User: The target is UPF0102 protein BWI96_20670 from Cytophagales, possibly just one domain of it, and the binder is a 112-residue nanobody.

Target: MKPIVGFTFKSCHLSFTFHQPTLNFVLTTTQLGQKGEALAAQILQAKGYEIIHQNYRAGRAEIDLIARKDDWILFVEVKTRTNLSYGYPESFVSPKKIERIKKAADQFVYETNWRGNIRFDVIAISMSRTKTEIEHFEDAL

Starting design: EVQLVESGGGLVQAGGSLRLSCVASGIDIEDETMAWYRQPPGNERDWVATIIDGLTYYADSVKGRFTVSRDNAKNTLYLQMNSLEPEDTATYYCWDLWLDIWGQGTLVTVSS

This is the structural model for those sequences.
Amino acid sequence: MKPIVGFTFKSCHLSFTFHQPTLNFVLTTTQLGQKGEALAAQILQAKGYEIIHQNYRAGRAEIDLIARKDDWILFVEVKTRTNLSYGYPESFVSPKKIERIKKAADQFVYETNWRGNIRFDVIAISMSRTKTEIEHFEDAL
Amino acid sequence: EVQLVESGGGLVQAGGSLRLSCVASGIDIEDETMAWYRQPPGNERDWVATIIDGLTYYADSVKGRFTVSRDNAKNTLYLQMNSLEPEDTATYYCWDLWLDIWGQGTLVTVSS
């Protein structure tokens, strides 16, 4: 029997793991972001937050999630990647984007006449088909 | 071809229990991030529960009453629903995060 290096049969090498068909598709940046935002919303709800808005727009600014619990409103930036390595998740929000988020938050507070507390959070998500890691950085902007 | 098929819905009295099943075909659900949603009559779909790897997360309205679990040998996701209330009446859907696919749904009706 001749070993065929580089040929792909459906059986793995002698690793003896169960070989499964690989679903190979490339997600757009938008599709990946939408999955991350859905998951972030679920995590916030699991923490007892009510999701008030998704993709809130005020002029040119957009806030990924707005959530409320008791006397707190959170303005949440969701950062989603397929790479399992993080550098500085909360440090990847540029000063310009931080300024835009805060302006949009001011507009939301004005429109709703909110008189309680506010906070700016980051939820960082690293995901692949088979592994998902989530970190919630409170008061990170 | 990947499919999710929910079953186990039906009519139950308040305080009762049901177990929903979501059988997957065309994909191995081990390690998939999956969730249960529900759509009450005349309302939008609401998130119920999510399983990520071995971790589970629940909406406040179902915590302590509902349990999500998975049986890899049967390629099936479960939702055990206890202490059912009339407000739990909805069509329940399972969802796979990565593929963004939904089942057809199974109706649960809780009578008072």

How does the nanobody sit on the target?

Expert: All structures and outcomes here are computed predictions, with no measured affinity behind them. Numbering runs sequentially along each chain and follows no antibody scheme.

The nanobody covers a helical face and a neighboring stretch of strand and loop. On the helical side, its Y37 and T50 hydrogen-bond to target Q42, W47 lies against Q42, Q45 and A46, Y57 rests on I43 and A46, and K63 bonds to the backbone of A46.

In CDR3, binder L97 and W98 make backbone hydrogen bonds to target K35. L97 also leans on K35 and M127, W98 spreads over L27, M127, S128 and R129, and L99 meets F25. In CDR1, binder I27 and E32 touch target R129, E32 through a salt bridge, while D31 meets T130 and T33 hydrogen-bonds to T132. Binder I52, in CDR2, sits against target L39 and T132.

User: What does the substitution D31->Y in CDR1 do?

Expert: Predicted affinity rises over the starting design. Both side chains rest against T130 in a target loop, so the partner is unchanged. Tyrosine probably offers it a broader surface and avoids the cost of partly burying a charge. This becomes the running best, and Y31 is carried forward.

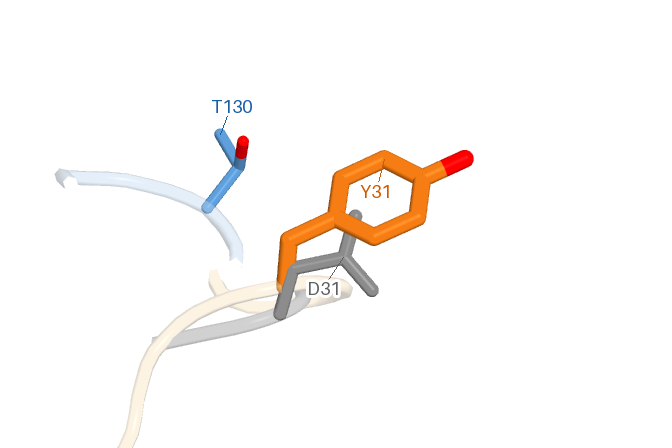
Binder D31->Y beside target T130, with the old side chain in gray, the new one in orange and the target in blue. Throughout, dashed lines are the polar contacts of just the one model drawn; a bond that most other predictions lack is treated as absent in the text.

User: What about L97->M in CDR3?

Expert: It comes out behind the running best in the prediction. In that design, L97 makes its backbone hydrogen bond to target K35 and nestles against K35 and L39. Methionine keeps all this and also reaches target M127, so lost contacts do not explain the result. Its more flexible chain may cost more to hold still, or fit the helix less snugly. L97 stays.

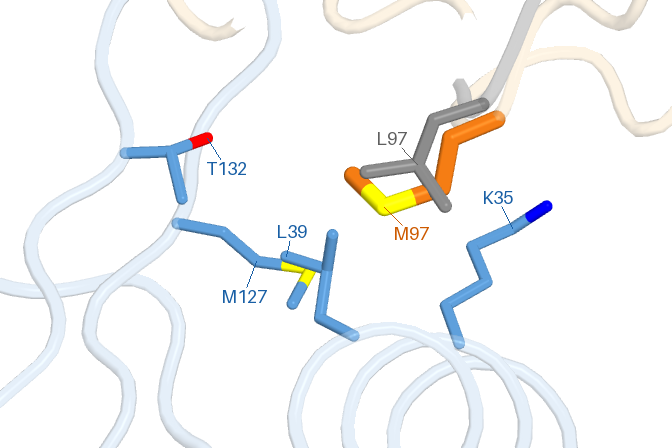
Binder L97->M with target K35, L39, M127 and T132.

User: And L97->I, at the same position?

Expert: Predicted affinity falls sharply. Isoleucine only grazes target K35, L39 and Q42, without leucine's backbone bond, and the nanobody shifts. Binder T33 now meets target L39, and W98 leans on L32 and K35. However, W98 loses its contact with L27 and its backbone bond to K35, and binder E32 loses its salt bridge to R129.

Isoleucine branches right beside the backbone, which may disturb the loop. Taken with methionine, this suggests that the site needs leucine's shape as well as its hydrophobicity, and leucine is kept.

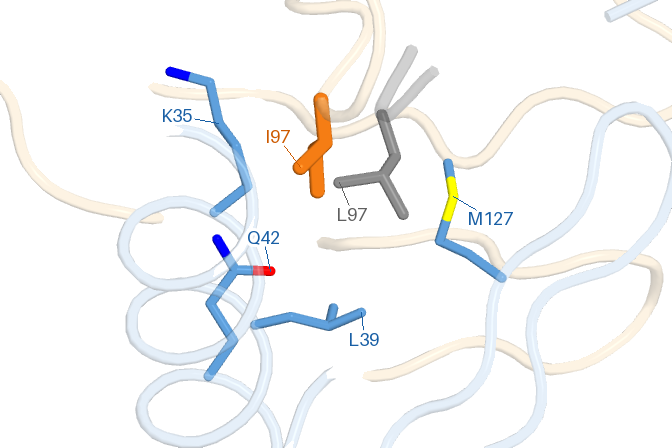
Binder L97->I with target K35, L39, Q42 and M127.

User: How does Y57->R in CDR2 fare?

Expert: It finishes far behind in the prediction. Y57 lays its ring on target I43 and A46, a nonpolar patch of helix. The arginine variant cannot be placed reliably, so its contacts are unknown. A flexible, charged chain is plausibly a poor cover for that patch, and Y57 remains.

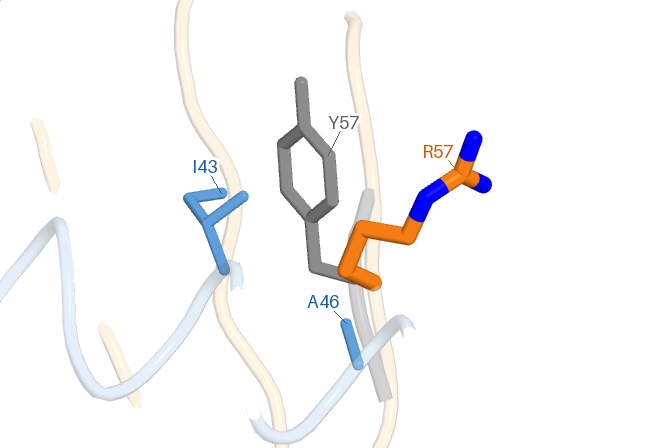
Binder Y57->R, laid onto the earlier design's pose, with target I43 and A46.

User: What happens with W98->T in CDR3?

Expert: Predicted affinity is much lower. W98 spans target L27, M127, S128 and R129 while its backbone bonds to K35, tying the loop and strand region to the helix. With threonine, no trustworthy arrangement emerges. So small a side chain probably cannot cover the same surface. The running best keeps W98.

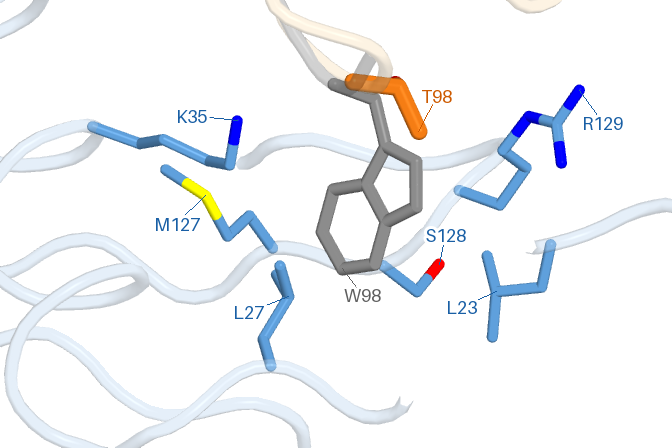
Binder W98->T, laid onto the earlier design's pose, with target L23, L27, K35, M127, S128 and R129.

User: What does the trial of I52->A in CDR2 show?

Expert: A steep fall in predicted affinity. In the running best, I52 presses against T132 on a target strand, whereas alanine has no lasting contact. The binder moves, and its W98 gains a hydrogen bond to the backbone of target S128, which evidently does not compensate. Isoleucine's bulk seems to prop the nanobody in position, and it is retained.

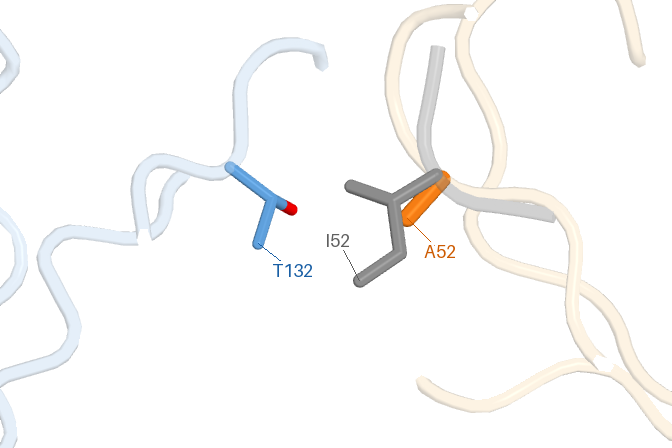
Binder I52->A with target T132, the old binder laid onto the new pose.

User: Back at position 31, what about Y31->W?

Expert: Tryptophan comes out behind tyrosine in the prediction. It still touches target T130 and adds F9, so the contacts alone do not account for the drop. Since tyrosine outranks both aspartate and tryptophan, a single ring may be the better size here. Y31 stays.

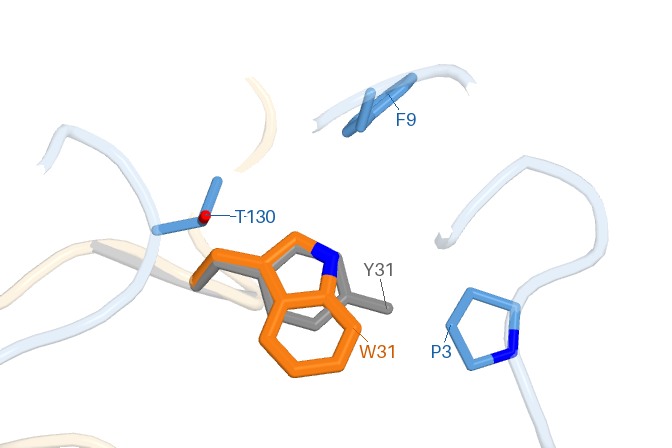
Binder Y31->W with target P3, F9 and T130, the old binder laid onto the new pose.

User: How does W98->K compare with the running best?

Expert: Predicted affinity falls a long way. The complex is again too uncertain to say what replaces tryptophan's contacts with target L27, M127, S128 and R129. Lysine has length but no flat face, and it would bring positive charge near target K35 and R129. Both it and threonine lack a broad ring, which is the likeliest shared problem. W98 is kept.

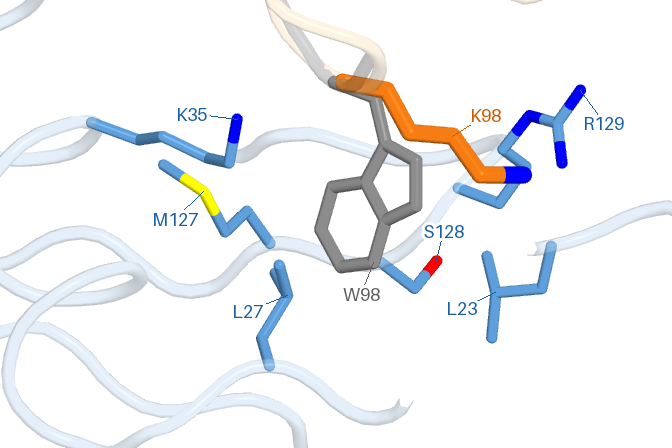
Binder W98->K, laid onto the earlier design's pose, with target L23, L27, K35, M127, S128 and R129.

User: And the substitution Y57->W?

Expert: Predicted affinity is far lower, and the variant has no dependable placement on the target. Tryptophan is aromatic like tyrosine, yet it does no more to preserve a clear binding arrangement than arginine does. The fit over target I43 and A46 may therefore depend on tyrosine's particular size and shape. Y57 stays in the running best.

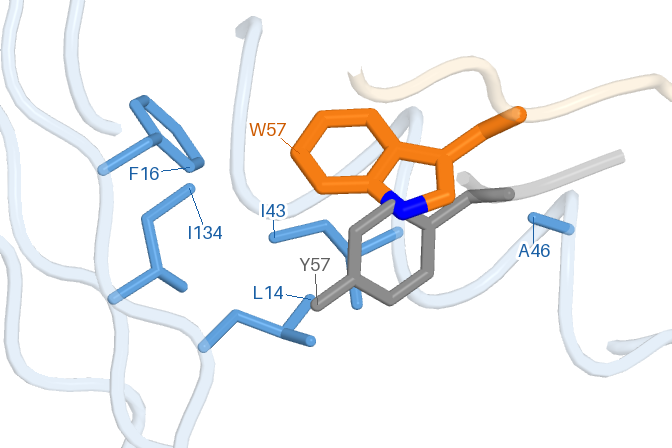
Binder Y57->W with target L14, F16, I43, A46 and I134.

User: What comes of T50->Y in CDR2?

Expert: It comes out far behind in the prediction. T50 hydrogen-bonds to target Q42, which binder Y37 and W47 also surround. The tyrosine variant yields no credible docking. Although tyrosine also has a hydroxyl, it holds it much farther out, on a ring that probably crowds this spot. T50 is retained.

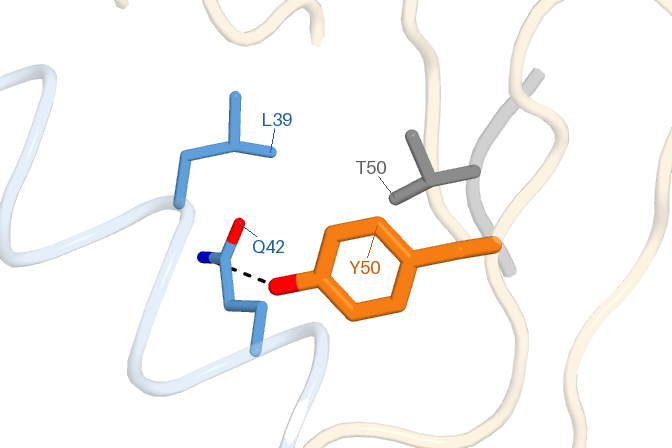
Binder T50->Y with target L39 and Q42.

User: What about I27->N in CDR1?

Expert: Predicted affinity is essentially unchanged. Isoleucine rests against target R129, and asparagine hydrogen-bonds to it instead. The binder also shifts, bringing its L97 against target M127 and its L99 against R129. Arginine has both a hydrocarbon stem and a polar tip, which may let either kind of partner serve. With no clear gain, I27 stays.

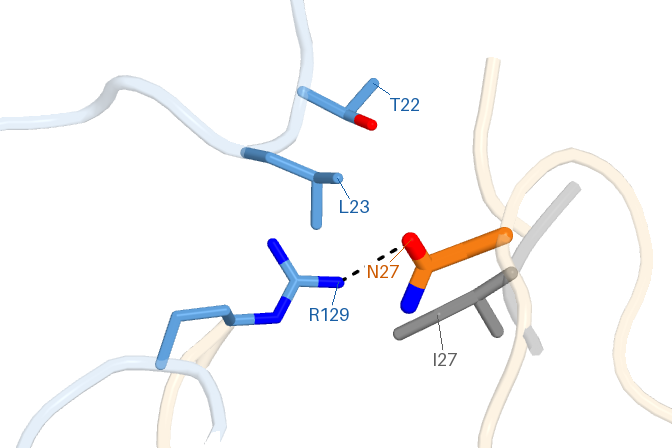
Binder I27->N with target T22, L23 and R129.

User: How does G54->D in CDR2 turn out?

Expert: Predicted affinity is lower. Neither residue keeps up a contact with the target, so the interface offers no direct explanation. Glycine allows backbone angles that other residues find costly, and the loop may rely on that freedom. G54 remains.

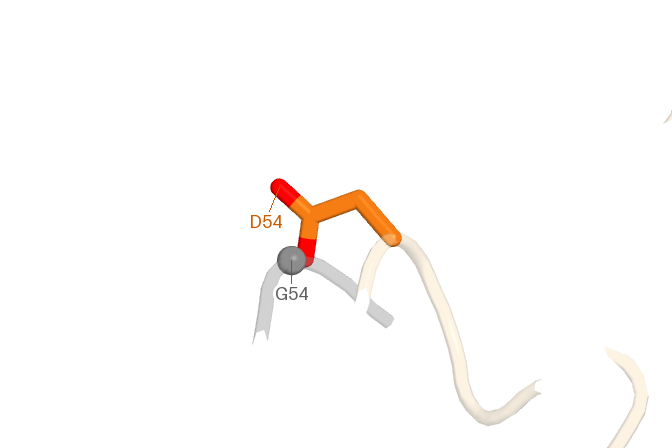
Binder G54->D, with no target residue near enough to draw.

User: And next door, L55->R?

Expert: This substitution comes out ahead in the prediction. Leucine has no persistent contact with the target. Arginine reaches the strand, hydrogen-bonding to the backbone of target T132 and forming a salt bridge with E133. Its length and positive tip suit both a backbone carbonyl and an acidic side chain, which likely explains the gain. R55 joins Y31 in the new running best.

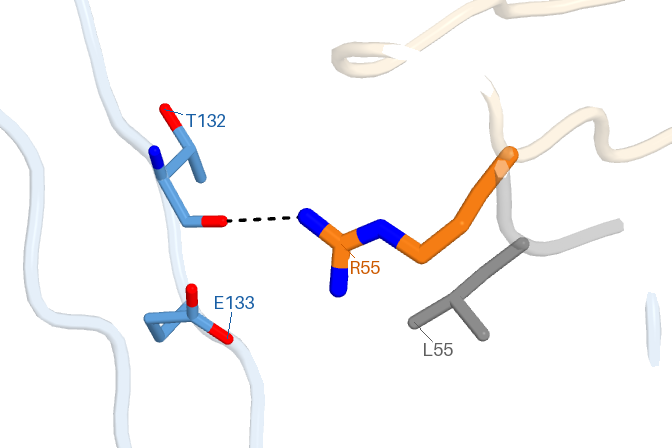
Binder L55->R with target T132 and E133.

User: What does D100->G in CDR3 do?

Expert: Predicted affinity drops heavily from the new running best. Aspartate and glycine each only brush target K35, so the contacts do not explain a loss this large. The negative charge may help near that lysine, or glycine may loosen the loop carrying binder L97 and W98. D100 is kept.

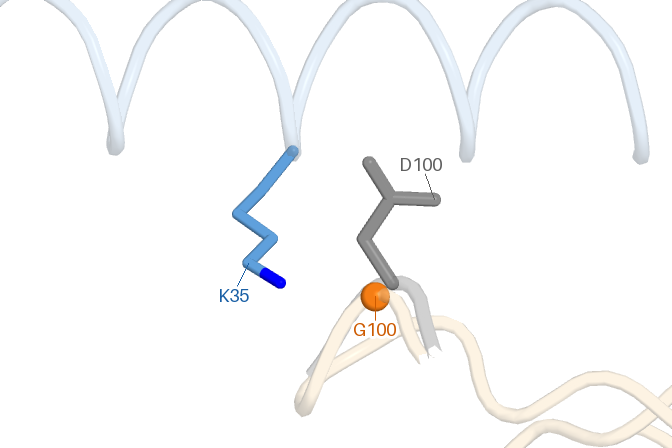
Binder D100->G with target K35, the old binder laid onto the new pose.

User: And W95->H, also in CDR3?

Expert: It lands far behind in the prediction. W95 only skims target A38 and Q42, and histidine makes no stable contact. The nanobody shifts, with binder E32 losing its packing and salt bridge with target R129, and L97 losing its backbone bond to K35. These wider losses suggest that the large ring supports the binding surface despite touching the target so lightly. W95 stays.

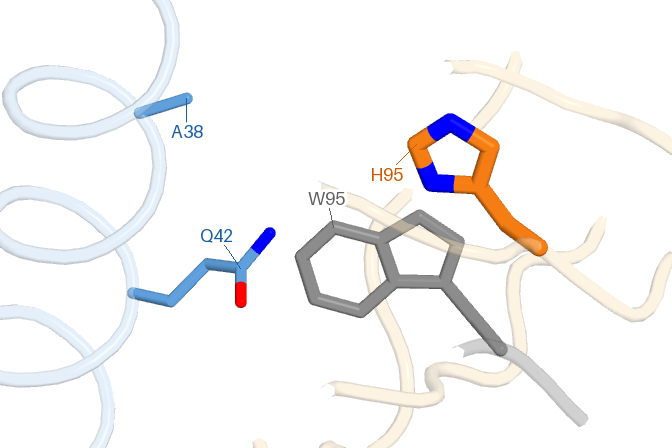
Binder W95->H with target A38 and Q42.

User: Which design is best overall?

Expert: The one carrying D31->Y and L55->R. Its predicted affinity is much higher than the starting design's, and its modelled interface is moderately confident.

Final design: EVQLVESGGGLVQAGGSLRLSCVASGIDIEYETMAWYRQPPGNERDWVATIIDGRTYYADSVKGRFTVSRDNAKNTLYLQMNSLEPEDTATYYCWDLWLDIWGQGTLVTVSS

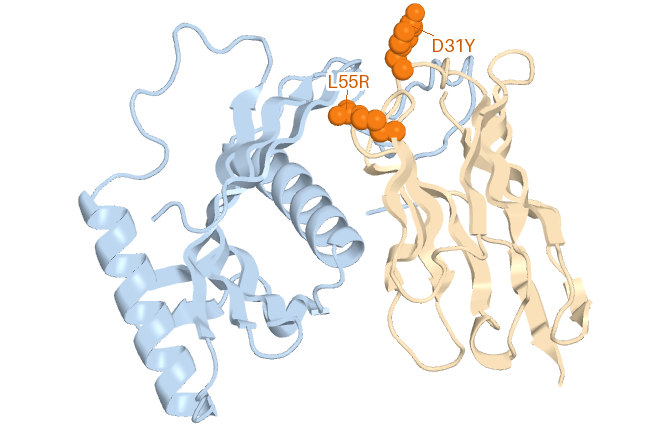
The whole final complex, with the target in pale blue, the binder in pale orange and the side chains that differ from the start as orange spheres.

User: So what does this target want from a binder?

Expert: The predictions favor a closely fitted grip on the helix: leucine at binder position 97 against target K35 and L39, a small hydrogen-bonding threonine at 50 for Q42, and tyrosine at 57 over I43 and A46. Framework residues Y37, W47 and K63 also hold this face, though no trial tests them.

On the strand and loop side, they favor tryptophan at 98 across target L27 and M127 to R129, isoleucine's bulk at 52 against T132, tyrosine at 31 beside T130, and a long, positive arginine at 55 for the T132 backbone and E133. Binder E32 keeps its salt bridge to R129, and position 27 tolerates isoleucine or asparagine.

The predictions argue against shrinking 52 or 98, adding bulk at 50, putting positive charge at 57 or 98, and assuming that similar residues are interchangeable at 31, 57 or 97. They also favor keeping G54, W95 and D100, which hardly contact the target, if at all, yet each cost predicted affinity when replaced.